Interviewer: The target is a GntR family transcriptional regulator from Bacillota, possibly one domain of it: MFELDLRSRKPIYEQLVEKLKQLIINDVLKQDEKLPSVRTLAQQLSINPNTIQKAYRELETKGYIYSVKGKGSFVNHMLITDNSAELKKVKEQIKKQMSEALFLGVTIKELQVLITEANELVAGGETNDPSSEREKEI

The starting binder is an 80-residue minibinder: GFEEILERARRYVRRAMERAGGREDEDYPTTAVVAAALMYMLELDAEEGGPLSREEQRLIAEAFARVYEEVREEWRRRRQ

The two are predicted to dock like this:
């Protein structure tokens, strides 16, 4: 009995892309690690190999993995740089919304508070953890 | 909490390793962990009726990163 639920309405390959991306972004899979072969992963998940192959191609197009002919697919830990097109769109959306907020009377100081709050959300809604100061950038 | 996620992650990885069956020398630990993590997150999305929150995704990834290190260390010992 297959247990994959399609309630999300996204194609299964898009769901795979998102989940694999998260494993890479969160350092579960590290730079230059070899991904499972399409065939092996398809068998493990009971998913059509073509669906896995499509997910891997999408990840490669987005820069999250790279292929070496005859060797397979490998992690490209690009979270630092290679979302340039997606980042550009997100930055444009942010600028647009910030401009509208300023027009409506939001102050620069209020925007600064929102940036701090957004940063807290990215840090995982962190409580007051004294040991969390490491690796933070100023 | 995280402890429950970690224990569930261990179960998923155990199942993936059993499913592999072959005990291949190539990237066997990586295959088991990737398959397990994907299955875990896909099934949880289905159970919750929508995409996982960023916090859930981070906790799950943290759990699988820990399990992956455990499996890789054990795999290295066995190959020596």
């Amino acid at each position: 009995m297959f247990e994959l639920d399609l309630r999300s309405r996204k194609p299964i390959y898009e769901q795979l892309v998102e989940k694999l991306k998260q494993l890479i972004i969160n350092d579960v899979l590290k730079q230059d690690e070899k991904l499972p072969s399409v065939r092996t992963l398809a068998q493990q998940l009971s998913i059509n190999p073509n669906t896995i192959q499509k997910a891997y191609r999408e990840l490669e197009t987005k820069g999250y993995i790279y292929s070496v002919k005859g060797k397979g697919s490998f992690v490209n830990h690009m979270l630092i740089t290679d979302n340039s097109a997606e980042l550009k769109k997100v930055k444009e959306q942010i600028k647009k919304q910030m401009s509208e907020a300023l027009f409506l009377g939001v102050t620069i100081k209020e925007l600064q508070v929102l940036i701090t709050e957004a940063n807290e959300l990215v840090a995982g809604g962190e409580t007051n953890d004294p040991s969390s100061e490491r690796e933070k950038e100023i | 909490g995280f402890e429950e996620i970690l224990e569930r992650a261990r179960r998923y990885v155990r199942r993936a390793m059993e499913r592999a069956g072959g005990r291949e020398d190539e990237d066997y630990p990586t295959t088991a962990v990737v398959a397990a993590a994907l299955m875990y997150m896909l099934e949880l999305d289905a159970e919750e009726g929508g995409p996982l929150s960023r916090e859930e995704q981070r906790l799950i990834a943290e759990a699988f990163a820990r399990v992956y290190e455990e499996v890789r260390e054990e795999w290295r010992r066995r190959r020596q």

Where do they meet?

Designer: Every structure and binding effect here is a computational prediction, not a measurement. The binder's third helix lies across a hydrophobic patch formed by target L20, L23, L41 and L45, with K19 beside it. Its fourth helix runs past target Q22, N26, V28 and E33, and its first reaches target Q44. Substitutions are always in the binder, and each design is compared with the parent sequence, the best so far.

Interviewer: Where does a design with R19F, A37L and Y68F stand relative to the parent sequence?

Designer: Far behind in predicted binding, with no reliable placement on the target. The substitutions remove the groups that hydrogen-bond from binder R19 to target Q44's backbone and from binder Y68 to target E33, and may crowd target L23. Any could contribute.

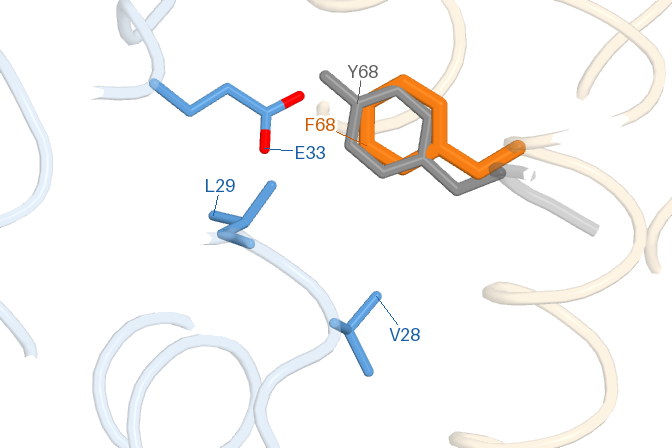
Y68F near target V28, L29 and E33, with the old side chain gray, the new orange and target residues blue. These views use one predicted model apiece and draw its polar contacts as dashes; the text follows the consensus of the predictions, so the two can differ.

Interviewer: If A35W, A37F, M41E and E55K were made, would binding suffer?

Designer: Yes, severely, in the prediction, and the docking becomes uncertain. The alanines sit against target Q44 and L23, where large rings may not fit. M41E puts a charge where methionine covers target K19 and L23. Binder position 55 has no lasting contact to lose.

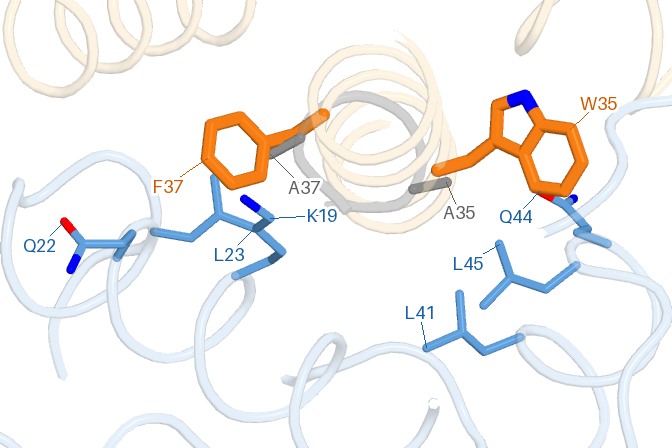
A35W and A37F with target L23, Q44 and neighbours.

Interviewer: Do A35H, L38K and R58H improve binding?

Designer: No, predicted binding is much worse, without a dependable complex. Binder L38 nestles among target K19, L20, L41 and L45, so lysine would plausibly bury a charge beside another lysine. Histidine also adds bulk near target Q44, while binder R58 is only peripheral.

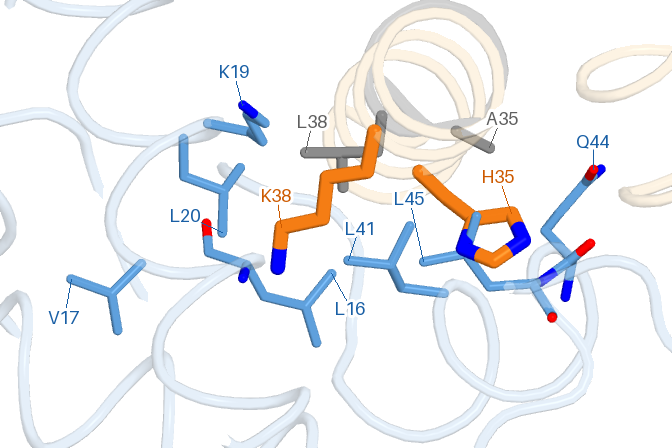
L38K and A35H, overlaid on the parent's pose, near target K19, L20, L41 and Q44.

Interviewer: Are R19L, T31Y, A61V and A65W an upgrade?

Designer: No, a large predicted downgrade, with no trustworthy binding mode. Binder T31 rests against target P36 and T40, A61 against target N26, and A65 against target V28. Enlarging them all may hold the helices off the surface, and leucine cannot make arginine's side-chain hydrogen bond.

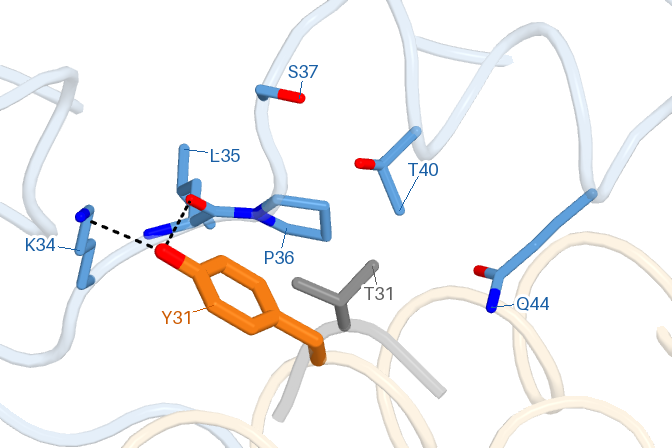
T31Y with target P36, T40 and neighbours.

Interviewer: Before I order R19G, A37V and L42K, do they hurt binding?

Designer: Yes, it is expected to suffer badly, and no clear pose emerges. Binder L42 leans on target Q15 and K19, where a lysine could be repelled. Glycine may loosen the first helix, and valine adds bulk against target L23.

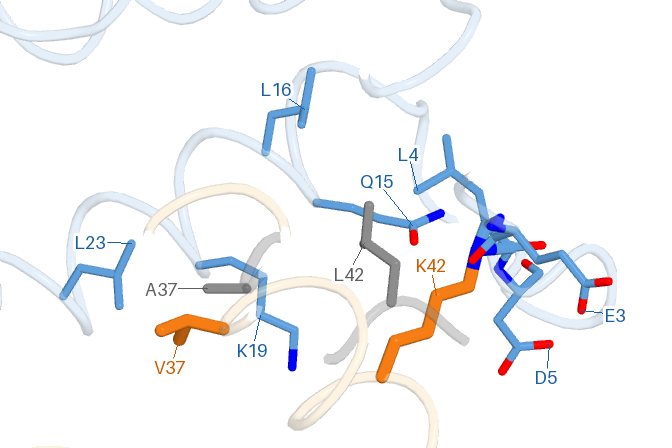
L42K and A37V near target Q15, K19 and L23.

Interviewer: What verdict would you give E7R, M39E, Q57R and Y68H?

Designer: Neutral; predicted binding is about flat. Binder positions 39 and 57 largely let go of target L45 and Q22, and 7 stays out of contact. Histidine trades tyrosine's contacts, including its hydrogen bond to target E33, for one to target V28's backbone. That may compensate, or the lost contacts may matter little.

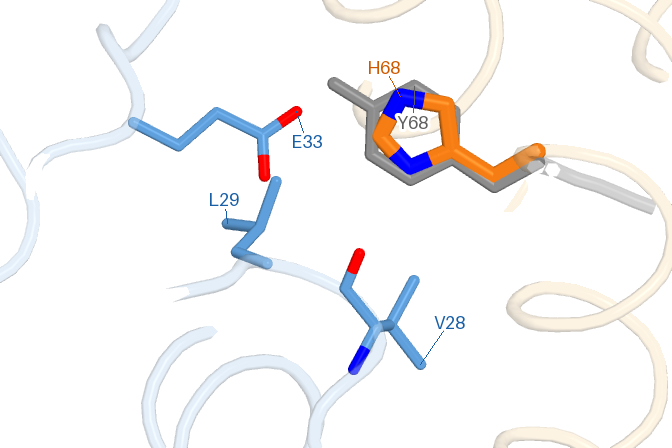
Y68H with target V28, L29 and E33.

Interviewer: Where do A16E, L38E, L42A and E55R leave us against the parent sequence?

Designer: Far behind, by prediction, with the binder's position unresolved. Glutamate at 38 would face the target's leucines, so either charge looks unwelcome there. But L42A also strips cover from target Q15 and K19, and A16E changes a residue with a backbone hydrogen bond to target Q44.

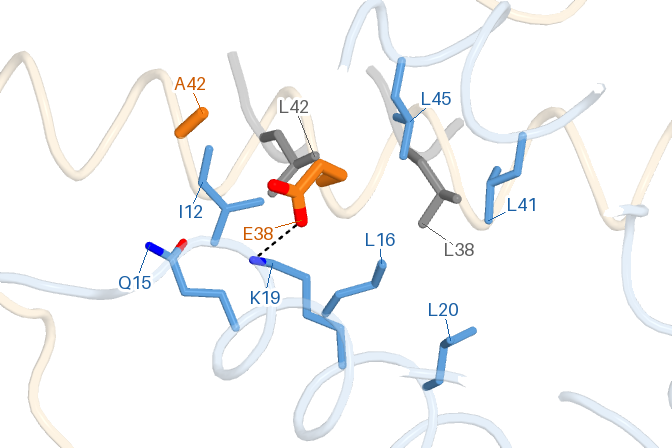
L38E and L42A near target Q15, K19, L20 and L45.

Interviewer: Would binding suffer with T30S, M39L and F64H?

Designer: Yes, modelled binding drops. Leucine keeps methionine's contact with target L45. Serine grazes only target E33, histidine loses phenylalanine's faint touch on target V28, and binder V34 leaves target L41. Binder L38 and R58 gain contacts, though, so the cause is unclear.

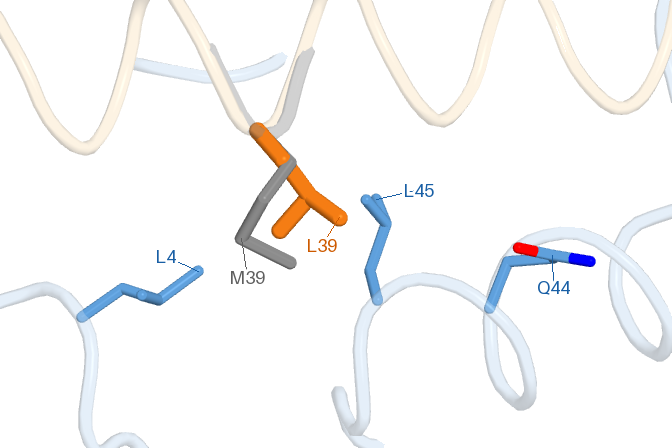
M39L with target L4, Q44 and L45.

Interviewer: Is binding improved by R19A, V34I, L42W and R58Y?

Designer: No, it is predicted to weaken. Tryptophan hydrogen-bonds to target Q15 and newly reaches target L16, L45 and I47, while 34 and 58 keep their partners. However, alanine gives up the hydrogen bond to target Q44, and binder L38 loses target L41. Those losses may outweigh the ring's reach.

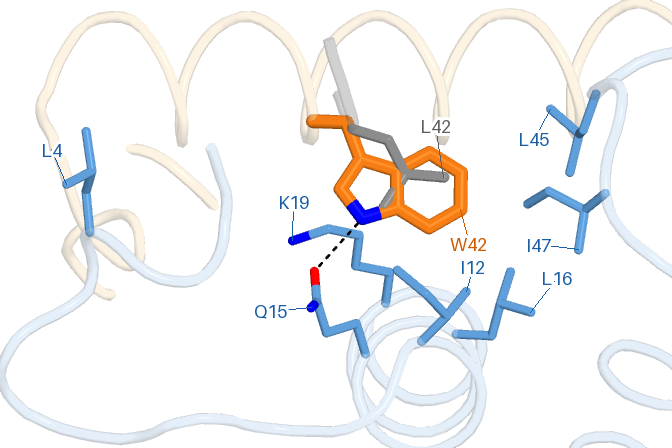
L42W among target Q15, L16, K19, L45 and I47.

Interviewer: Would L38Y, L42I, E69H and R72K be an upgrade?

Designer: More of a predicted sidegrade. Tyrosine swaps target L20 and L41 for Q15 and L16, keeping K19 and L45, so 38 apparently tolerates a large uncharged ring. Isoleucine preserves leucine's contacts, and lysine the salt bridge to target E33. Histidine loses only a glancing contact with target K30.

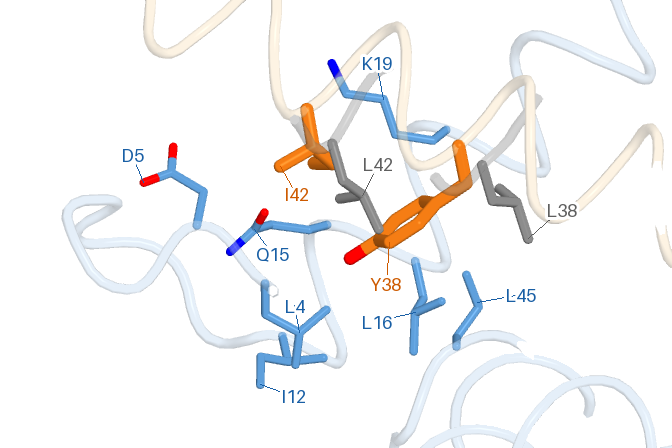
L38Y and L42I near target Q15, L16, K19 and L45.

Interviewer: Before A20G, D27G, A35I and F64Y go on the order sheet, do they hurt?

Designer: Yes, predicted binding falls sharply. Isoleucine still meets target Q44, but binder A16 loses its hydrogen bond there, and binder T31 and V34 lose target T40 and L41. Bulk at 35 may wedge the surfaces apart, or the glycines may destabilise their helices. Tyrosine still only skims target V28.

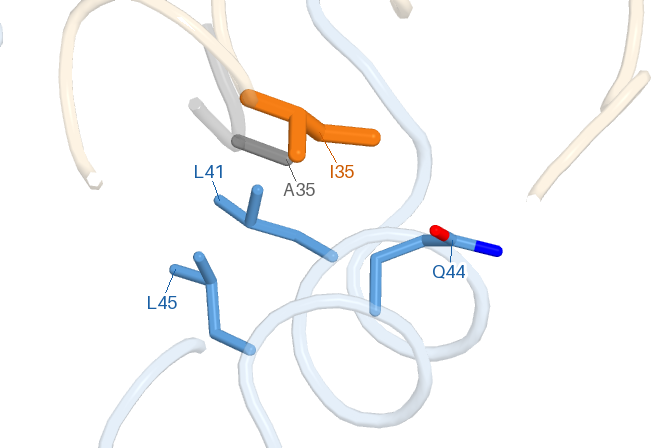
A35I with target L41, Q44 and L45.

Interviewer: Your verdict on M41Q, D45Y and Y68H?

Designer: Strongly unfavourable; computed binding goes well down. Glutamine loses methionine's hydrophobic contact with target L23. Tyrosine abandons the salt bridge to target K19 and lies against target D5 and R9. Histidine hydrogen-bonds to both target E33 and V28's backbone, so I suspect the other substitutions.

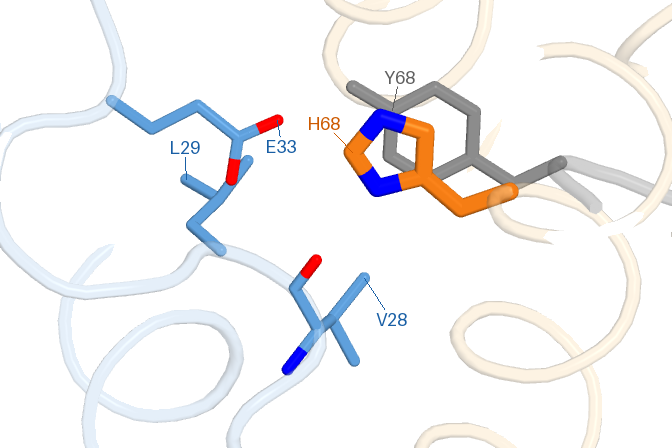
Y68H beside target V28, L29 and E33.

Interviewer: How do A37V, R58L and F64W compare with the parent sequence?

Designer: They are predicted to be far behind. Valine still touches target L23, while leucine and tryptophan merely brush target N26 and V28. Elsewhere, binder V34, Q57 and A65 lose target L41, Q22 and V28. Extra bulk at 37 or 64 may disturb how the helices sit.

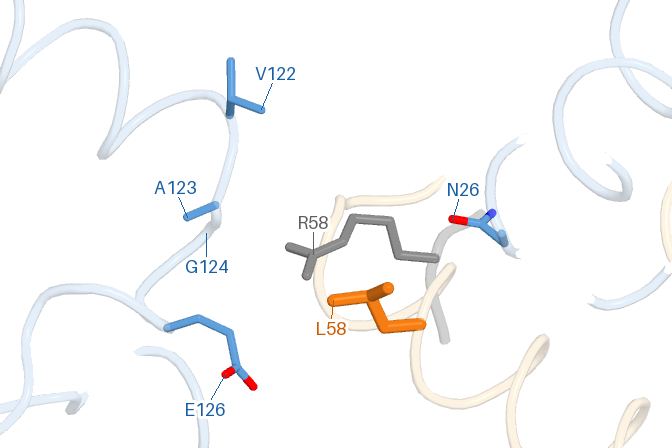
R58L near target N26 and V122.

Interviewer: If D27Q, D45E and Y68H were made, would binding suffer?

Designer: No, it is predicted to improve, and this becomes the parent sequence. Where aspartate hardly reaches target K34, the longer glutamine hydrogen-bonds to the backbone of target K34 and L35 and rests against P36. Glutamate keeps the salt bridge to target K19. Histidine repeats its bonds to target V28 and E33, but it also appears in level and much weaker designs, so it cannot take the credit alone.

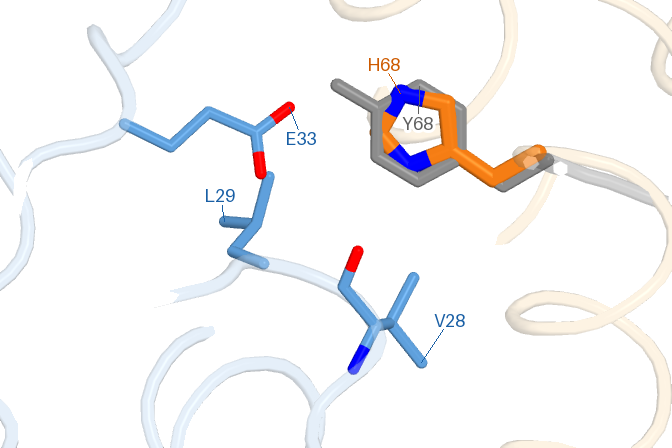
Y68H alongside target V28, L29 and E33.

Interviewer: Do A37M, L42T and H68V improve binding?

Designer: No, they worsen it in the model. Valine cannot make histidine's hydrogen bonds, and threonine moves from target Q15 to F2 and L4. Methionine extends from target L23 to V28, but binder L38 loses target L41 and L45, and binder M41 loses target L23. The new contacts seem a poor exchange for central ones.

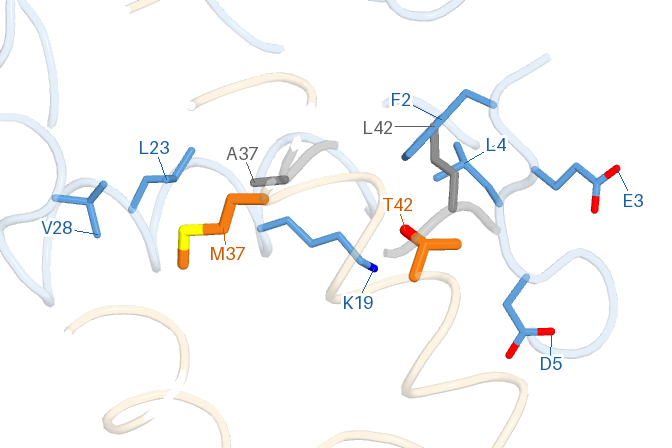
L42T and A37M near target F2, L4, L23 and V28.

Interviewer: Is a design with T30E, L42F, G50R and W75L an upgrade?

Designer: Yes, a predicted upgrade, and the new parent sequence. Phenylalanine extends from target Q15 onto L16 and K19. Glutamate gives up threonine's hydrogen bond to target E33, but lies along target L29, E33 and K34 and bonds to K34's backbone. Positions 50 and 75 make no lasting contact. The added coverage may outweigh both the like charge near target E33 and binder R19's lost hold on target Q44.

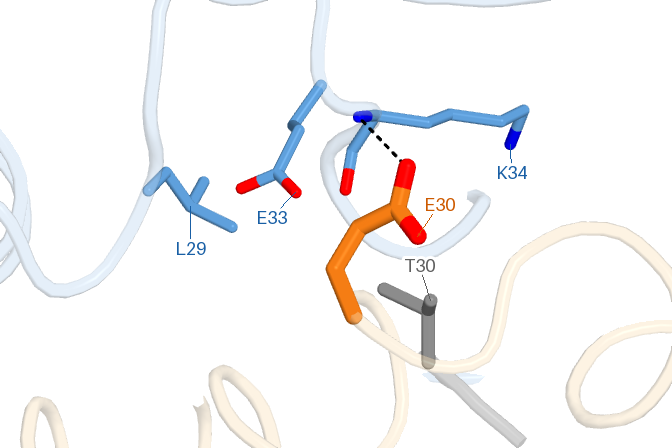
T30E with target L29, E33 and K34.

Interviewer: Before I order A37P, F42Y, E45Q and R50Q, is there any harm to binding?

Designer: Yes, a large predicted loss, and the binder shifts. Proline stays against target L23 but probably distorts the third helix. Tyrosine loses target Q15, and glutamine replaces the salt bridge with hydrogen bonds to target Q15 and K19. Position 50 remains out of contact.

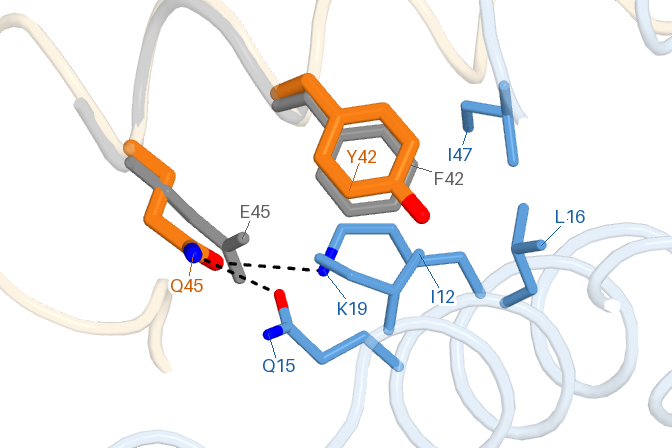
F42Y and E45Q near target Q15, L16 and K19, with the parent overlaid on the new pose.

Interviewer: What is the verdict on R19E, E24D, L38I and E45A?

Designer: Very unfavourable; expected binding drops steeply. Aspartate, perhaps too short, loses glutamate's salt bridge to target K34 and hydrogen bonds to target T40 and S37's backbone. Isoleucine, branched nearer the backbone, keeps only target L20 and L45. Alanine removes the salt bridge to target K19, and position 19 loses a faint contact.

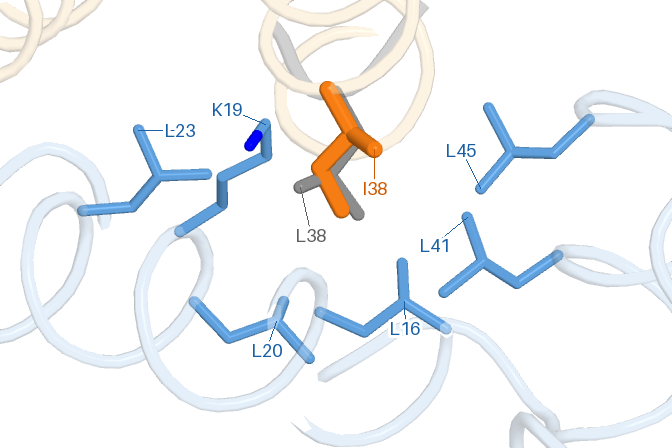
L38I among target K19, L20, L23, L41 and L45.

Interviewer: Where would F42R, R50P and R72Y stand against the parent sequence?

Designer: Far behind in the prediction, with no convincing complex. Arginine replaces a ring lying on target Q15, L16 and K19 with a charge that lysine may repel. Tyrosine cannot keep the salt bridge to target E33, and proline may strain the binder's loop.

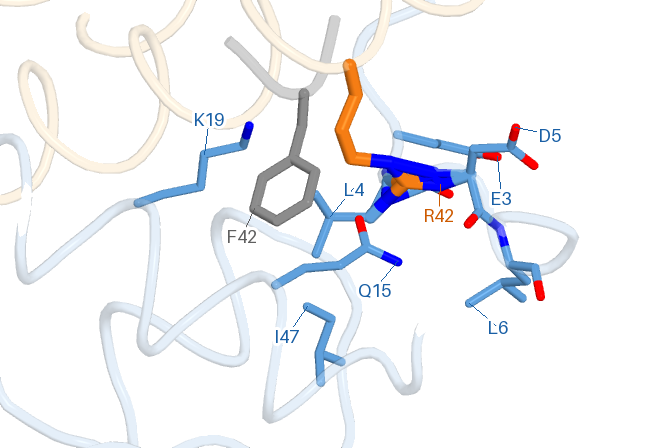
F42R near target Q15, K19 and I47.

Interviewer: Which design is best overall?

Designer: The one carrying D27Q, T30E, L42F, D45E, G50R, Y68H and W75L. It is predicted to bind better than the start, with a confidently modelled interface: GFEEILERARRYVRRAMERAGGREDEQYPETAVVAAALMYMFELEAEEGRPLSREEQRLIAEAFARVHEEVREELRRRRQ

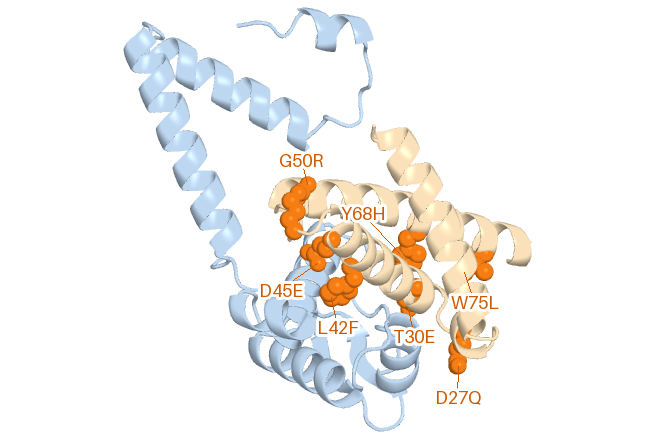
The final complex, target pale blue and binder pale orange, with side chains that differ from the start as orange spheres.

Interviewer: What does this target want from a binder?

Designer: Substitutions come in groups, so each preference is an inference. The predictions favor a hydrophobic centre: binder L38 among target L20, L23, L41 and L45, supported by V34 and M41, with F42 over target Q15, L16 and K19. Tyrosine at 38 with isoleucine at 42 is tolerated.

Around that, they favor an acid at binder 45 for target K19, a base at 72 for target E33, and histidine at 68 for target V28's backbone. Glutamates at binder 24 and 30 engage target K34.

They disfavor charges at binder 38, 41 and 42, anything larger than alanine at 35 and 37, and glycine or proline within helices. Every design replacing binder R19 or F64 also fares worse, though their contacts don't fully explain why.